Designing a nanobody against the UPF0235 protein CT1832

The site on CT1832, a UPF0235 protein from Chlorobaculum tepidum, posed a problem of mixed chemistry. Its helices and loops set charged lysine, arginine and glutamate side chains beside nonpolar ones and exposed backbone. A binder had to cover the nonpolar surface without leaving polar groups cut off from both water and a partner.

The target sequence was: MSPISQKGEAVCLSVRVQPRSSKSGVAGMYGEQLKICLKSAPVDNAANKECCELLAKALGVPRSSVSVMKGASSRSKVLKVEGVTPAAVREALVGMLGDEAEAGA

The starting nanobody (VHH) was: QVQLVESGGGLVQPGGSLRLSCAASGFTLDDWYMNWVRQPPGKGLEWVSDISFDGSTTTYADSVEGRFTIIRDNDKKMVYLQMTSLKTEDTAVYYCARGLGPLPGEAFLARLGYEGQGTQVTVSS

Modelled complex:
């Protein structure tokens, strides 16, 4: 199942933060969640900022369109992205969503 | 209307230096990751470099790392590419671009021309 869902006019992404210092960015799947690796990871404001910035970079969207919706103090988070469709998100993350990636169909 | 105006290109000998400028208007520059991409003659688009929203993180293609430096000035709405030790392989039209994400498909290539015209860099003896 996709970590991607639509909520109103926004897309929600279920993500798992991996606090690994040698790798930064969107890094495939962790179960049914999108894995995001952070360089440095106290789980709070700094991690949430880095997570949103990495997702905004990966999706090619403005930073202000990405926010933490749930799990601000957890490794399992839900991020909200405004101004995109689920299809656009899947296309932008091609190769990161594993074999169920929509761009492969 | 979003506009990105590239300038600073020209003819330069191998080993030379150039500084490209990109003037941004019609959007909030510091809300975007910014990129330099280039199109060599008769070839597809190549990503060159990107720079984070506040300039704190930069990344480079292997072919330019150590020779090129991307810089942004959000207050002046400018992005720069400082190029040194230029090689003939660096000959291309250079574009600055906002929000690439993963490398672009054909639709993005078409939109690249809407936001900016690019600046020609020619490295030749």

All structures and effects on binding described here came from computation, not experiment. Residues are numbered sequentially along each chain, rather than by an antibody scheme.

In the starting model, the binder's Asp31, in CDR1, lay against the target's Pro62 and Ser64 and hydrogen bonded to Arg63 and Ser64. Next to it, Trp32 covered the target's Val61 and Pro62, and Tyr33 rested on the target's Lys57. From CDR2, Asp50 formed a salt bridge with that lysine, while Phe53 lay against the target's Glu53 and Arg63. Pro102, in the binder's long third loop, touched the target's Ala92. Each step made a replacement in the current lead, meaning the best design so far, and was judged against it.

The first step, P102I, was predicted to strengthen binding. Where proline had touched the target's Ala92, isoleucine reached Gly95 and Met96, and its backbone hydrogen bonded to that of the target's Ala58. Replacing proline frees a backbone NH and loosens the chain, while isoleucine offers a nonpolar surface suited to methionine, so either effect may have contributed. This design became the current lead.

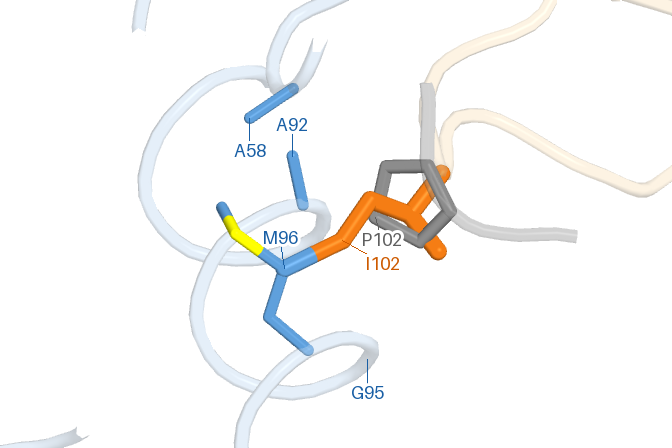
The P102I replacement, with the old side chain in gray, the new one in orange, and target residues Ala58, Ala92, Gly95 and Met96 in blue. Only one of the repeated predictions is pictured each time, with dashes for its possible hydrogen bonds; only those that persist from model to model count as bonds in the text.

Y33V, in CDR1, left predicted binding about the same. Valine lay against the target's Lys57 as tyrosine had, suggesting that this contact did not require an aromatic ring. Elsewhere, the binder's Ile102 exchanged the target's Met96 for Asp99, and the binder's Arg111 gained a salt bridge with the target's Glu91. These changes brought no net advantage, and the current lead kept Tyr33.

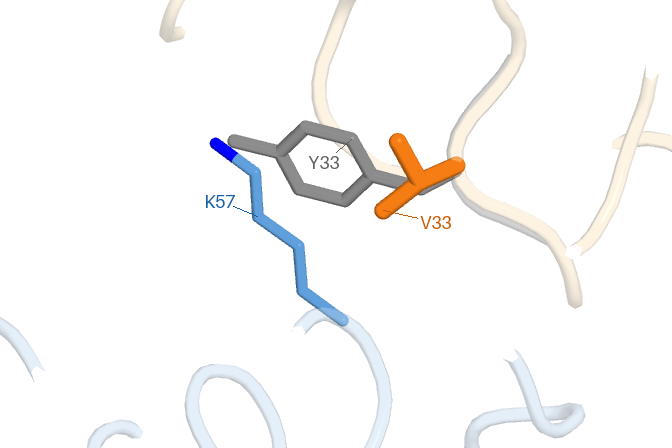
The Y33V replacement beside the target's Lys57.

With I102R, binding was predicted to weaken. Arginine gave up isoleucine's contacts with the target's Gly95 and Met96, and its backbone hydrogen bond moved from Ala58 to Lys57. The nanobody shifted, letting its Tyr33 and Gly101 also bond to the backbone of Lys57 and bringing its Phe53 against the target's Ala56. The added polar contacts apparently did not repay the lost nonpolar ones. Ile102 stayed.

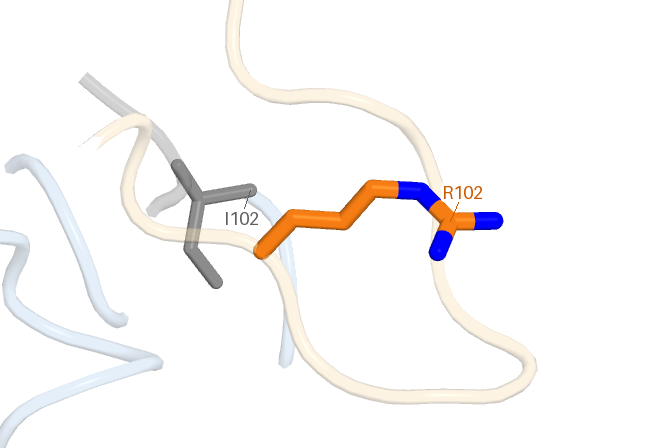
The I102R replacement, with the old binder laid onto the new pose and no target residue close enough to be drawn.

Next came G101V, in the same loop, which was predicted to strengthen binding. Glycine had only grazed the target from Lys57 to Gly60, whereas valine settled against Leu59 and Ala92, bridging two helical segments. The binder repositioned so that its Leu103 met the target's Gly95 and Met96 and its Leu109 met Glu91. In exchange, the binder's Asp50 lost its salt bridge to Lys57, and Ile102 lost both its backbone bond to Ala58 and its contact with Met96. The broader nonpolar fit probably outweighed those losses. Val101 joined Ile102 in the current lead.

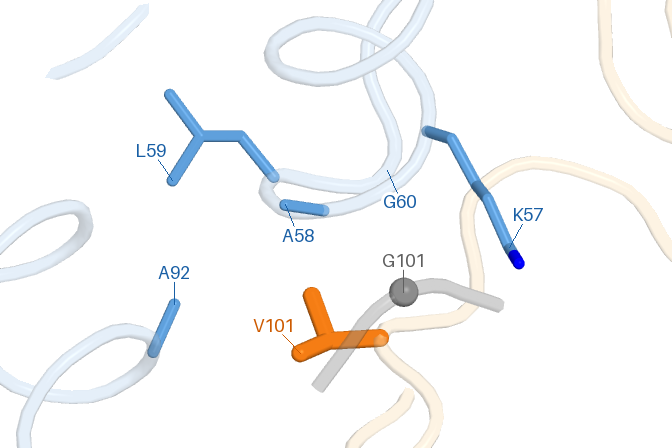
The G101V replacement with target residues Lys57, Ala58, Leu59, Gly60 and Ala92.

Y33V was then tried on this new background and was predicted to strengthen binding slightly. Either side chain again touched the target's Lys57, but with valine the salt bridge between that lysine and the binder's Asp50 returned. The smaller residue may have left the charges room to pair. That would also explain its earlier neutrality, since the bridge had then been intact, and it shows why a neutral replacement can deserve another try after the pose changes. Val33 was carried forward.

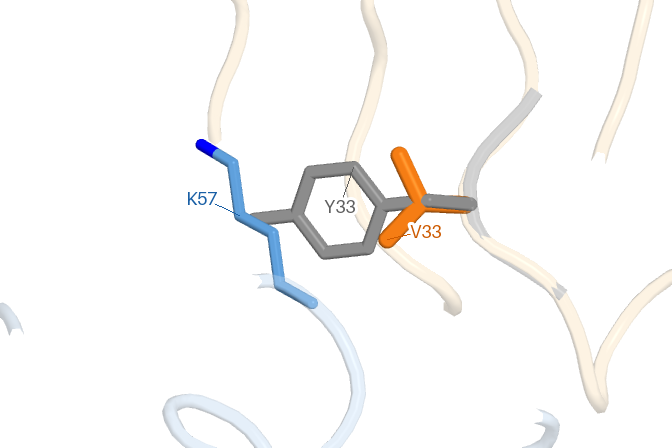
The Y33V replacement in the Val101 background, with the target's Lys57.

The step L103Y, in the third loop, was predicted to weaken binding. Leucine had covered both Gly95 and Met96 of the target, while tyrosine kept only Gly95. A flat, bulky ring may have followed this helical surface less closely than a branched aliphatic side chain. The current lead retained Leu103.

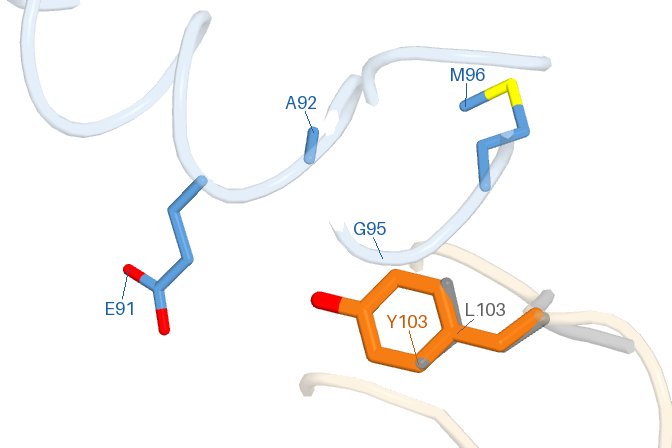
The L103Y replacement with target residues Glu91, Ala92, Gly95 and Met96.

At the base of that loop, G99Q was predicted to weaken binding greatly. Glycine had made only glancing contact with the target's Gly60. Glutamine reached the target's Lys57, and the binder moved. Its Trp32 and Phe53 gained contacts with Gly60 and Ala56, respectively, and its Asp54 formed a salt bridge with the target's Lys49. However, the binder's Asp31 lost a hydrogen bond to the Arg63 backbone and its close fit against Ser64, and Asp50 parted from Lys57. Making room for a side chain seemed to disturb better contacts than it created, so Gly99 remained.

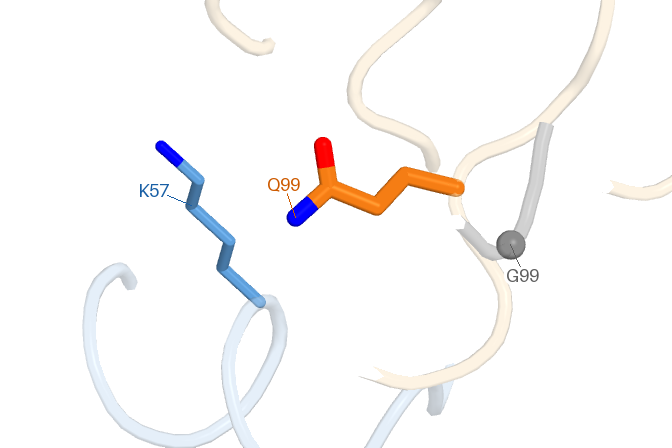
The G99Q replacement near the target's Lys57, with the old binder laid onto the new pose.

D31E lengthened an acidic CDR1 side chain by one methylene group and was predicted to weaken binding sharply. Glutamate kept the backbone-to-backbone bond with the target's Arg63 and the hydrogen bonds to Ser64, and it even added a salt bridge with Arg63. Yet it lost aspartate's snug contact with Pro62 and Ser64 and the side-chain bond to the Arg63 backbone. Farther away, the binder's Val101 left Ala92 and its Leu109 left Glu91. Exact reach appeared to matter more here than a new charge pair, and Asp31 was kept.

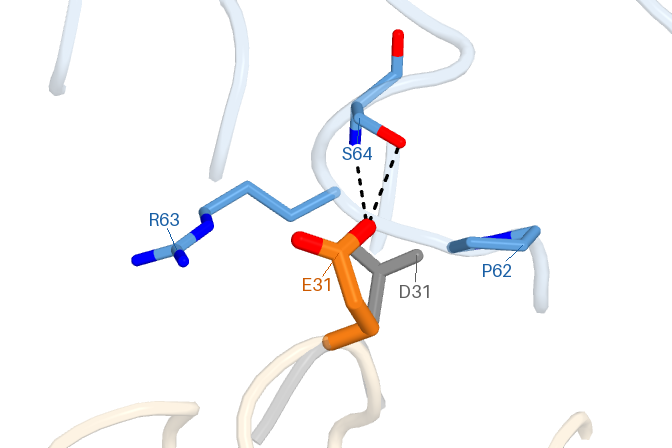
The D31E replacement with target residues Pro62, Arg63 and Ser64.

Binding was predicted to weaken severely with W32L, at the neighboring position. Tryptophan had spread over the target's Val61 and Pro62, but the leucine variant could not be placed reliably on the target, so its contacts were unknown. Leucine is also nonpolar, which suggested that the size or shape of the indole ring mattered. The replacement was dropped.

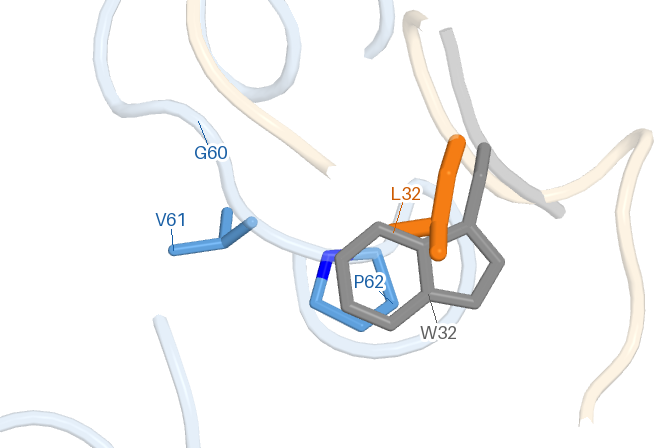
The W32L replacement with target residues Gly60, Val61 and Pro62.

G99H, back at the base of the third loop, was predicted to weaken binding by a wide margin. Like glutamine, histidine met the target's Lys57 and displaced the binder, whose Phe53 reached Ala56. The binder's Asp54 paired with Lys49 but also approached the like-charged Glu53 of the target. Meanwhile, its Val101 came away from Leu59 and Ala92, and its Leu109 from Glu91. Similar results from two different side chains pointed to a need for glycine's small size or backbone freedom, and the current lead was unchanged.

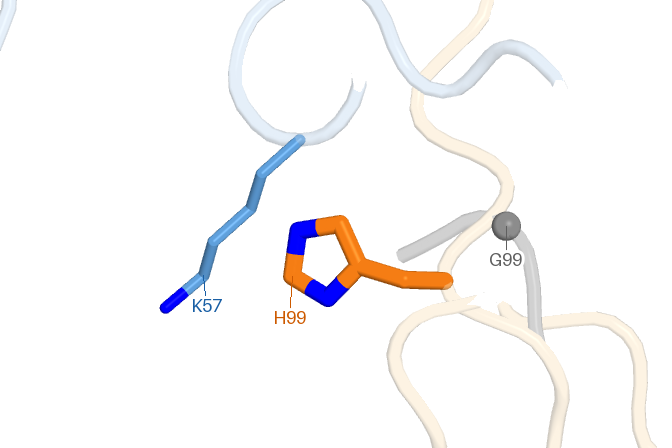
The G99H replacement near the target's Lys57, with the old binder laid onto the new pose.

In CDR2, F53Y was predicted to weaken binding greatly. Phenylalanine had rested against the target's Glu53 and Arg63, whose side chains offer nonpolar carbon as well as charged tips. Tyrosine adds only a hydroxyl, yet no dependable arrangement of the complex emerged. The hydroxyl may have lacked room or a partner, though there were no reliable contacts to show this. Phe53 stayed.

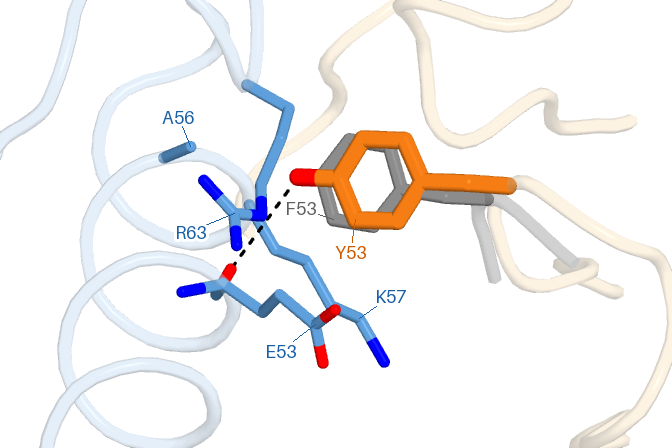
The F53Y replacement with target residues Glu53, Ala56, Lys57 and Arg63.

W32F put a smaller aromatic ring in CDR1, and binding was predicted to weaken drastically. As with leucine, the model gave no trustworthy pose to compare with tryptophan's fit over the target's Val61 and Pro62. Aromatic character alone seemed insufficient, and the current lead kept Trp32.

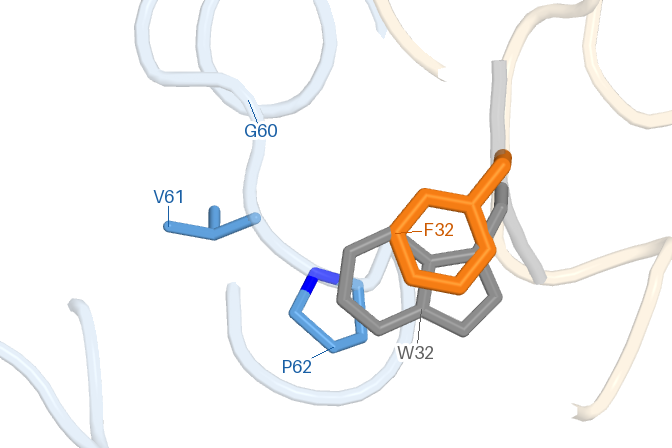
The W32F replacement with target residues Gly60, Val61 and Pro62.

Removing a third-loop side chain with L100G was predicted to weaken binding severely. Leucine had only brushed the target's Lys57 and Gly60. Glycine formed a backbone hydrogen bond with Gly60, but the binder shifted, its Trp32 losing Val61 and its Val101 losing Leu59 and Ala92. As with G99H, the binder's Phe53 met Ala56, and its Asp54 paired with Lys49 while nearing Glu53. Leu100 may have supported the shape of the loop, and it was retained.

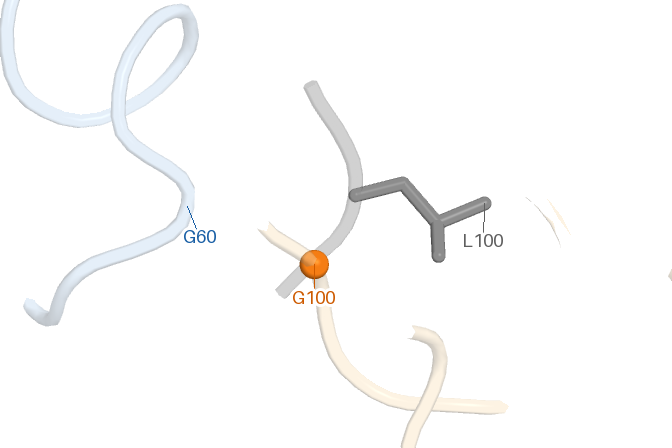
The L100G replacement near the target's Gly60, with the old binder laid onto the new pose.

L100Q, a polar replacement at the same position, was also predicted to weaken binding greatly. The variant had no reliably modelled position on the target. Leucine's faint contacts with the target's Lys57 and Gly60 did not explain so large an effect, although a need for nonpolar bulk within the loop would fit both replacements. Leu100 again stayed.

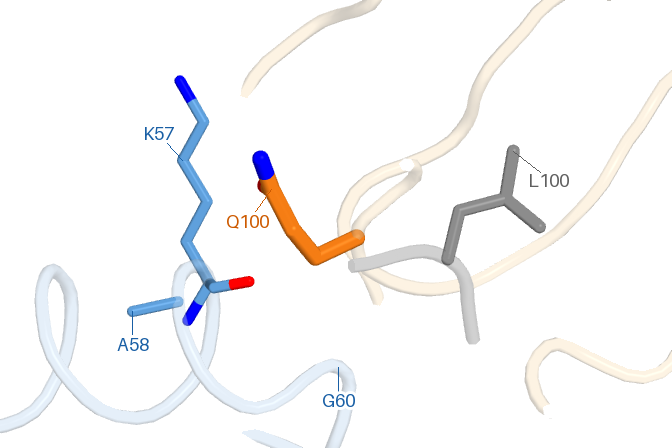
The L100Q replacement with target residues Lys57, Ala58 and Gly60.

Farther along the loop, L103F was predicted to weaken binding sharply. Phenylalanine preserved leucine's contacts with the target's Gly95 and Met96, but the binder's Val101 moved from Leu59 and Ala92 to Ala58, and its Leu109 lost Glu91. The ring was apparently accommodated at its neighbors' expense. Neither aromatic residue had matched leucine, which was kept.

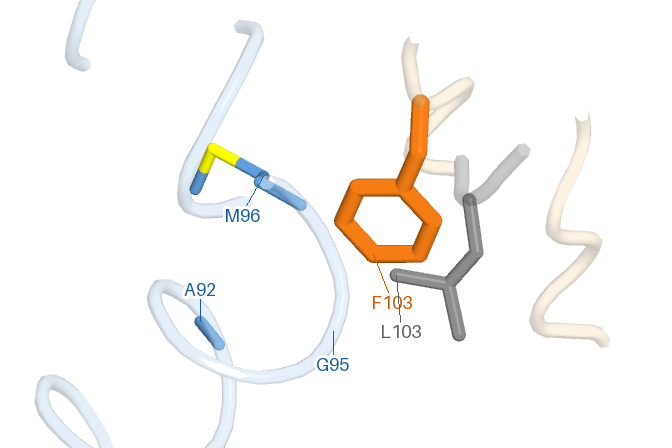
The L103F replacement with target residues Ala92, Gly95 and Met96.

The best design overall was Y33V/G101V/P102I, which had a confidently modelled interface and was predicted to bind far more strongly than the starting nanobody.

Its sequence was: QVQLVESGGGLVQPGGSLRLSCAASGFTLDDWVMNWVRQPPGKGLEWVSDISFDGSTTTYADSVEGRFTIIRDNDKKMVYLQMTSLKTEDTAVYYCARGLVILPGEAFLARLGYEGQGTQVTVSS

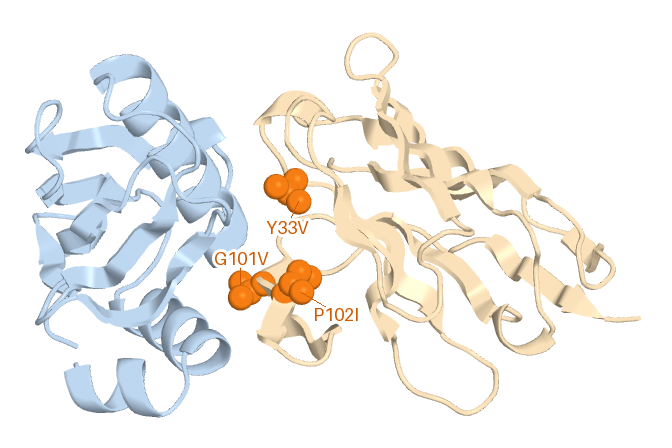
The whole final complex, with the target in pale blue, the binder in pale orange and the Y33V/G101V/P102I side chains as orange spheres.

Around the target's Val61 to Ser64, the predictions favored a short acid at binder position 31, tryptophan at 32 and phenylalanine at 53. Even close chemical relatives fared much worse at these positions. At the target's Lys57, they favored a salt bridge from the binder's Asp50, with a compact valine at 33 offering a slight benefit once Val101 was present.

On the target's helical surface, the predictions favored aliphatic side chains from the binder, with Val101 against Leu59 and Ala92 and Leu103 against Gly95 and Met96. The binder's Pro104 on Met96, Leu109 on Glu91 and Arg111, bonded to the backbones of Leu59 and Ala88, completed this patch, though none was varied. Isoleucine was preferred to proline or arginine at 102, but it was no longer a main contact in the final pose. The changes to avoid in this loop were aromatic rings at 103, arginine at 102, bulk at Gly99 and the loss of Leu100. Those last two residues scarcely touched the target, yet every replacement tried there carried a large predicted cost.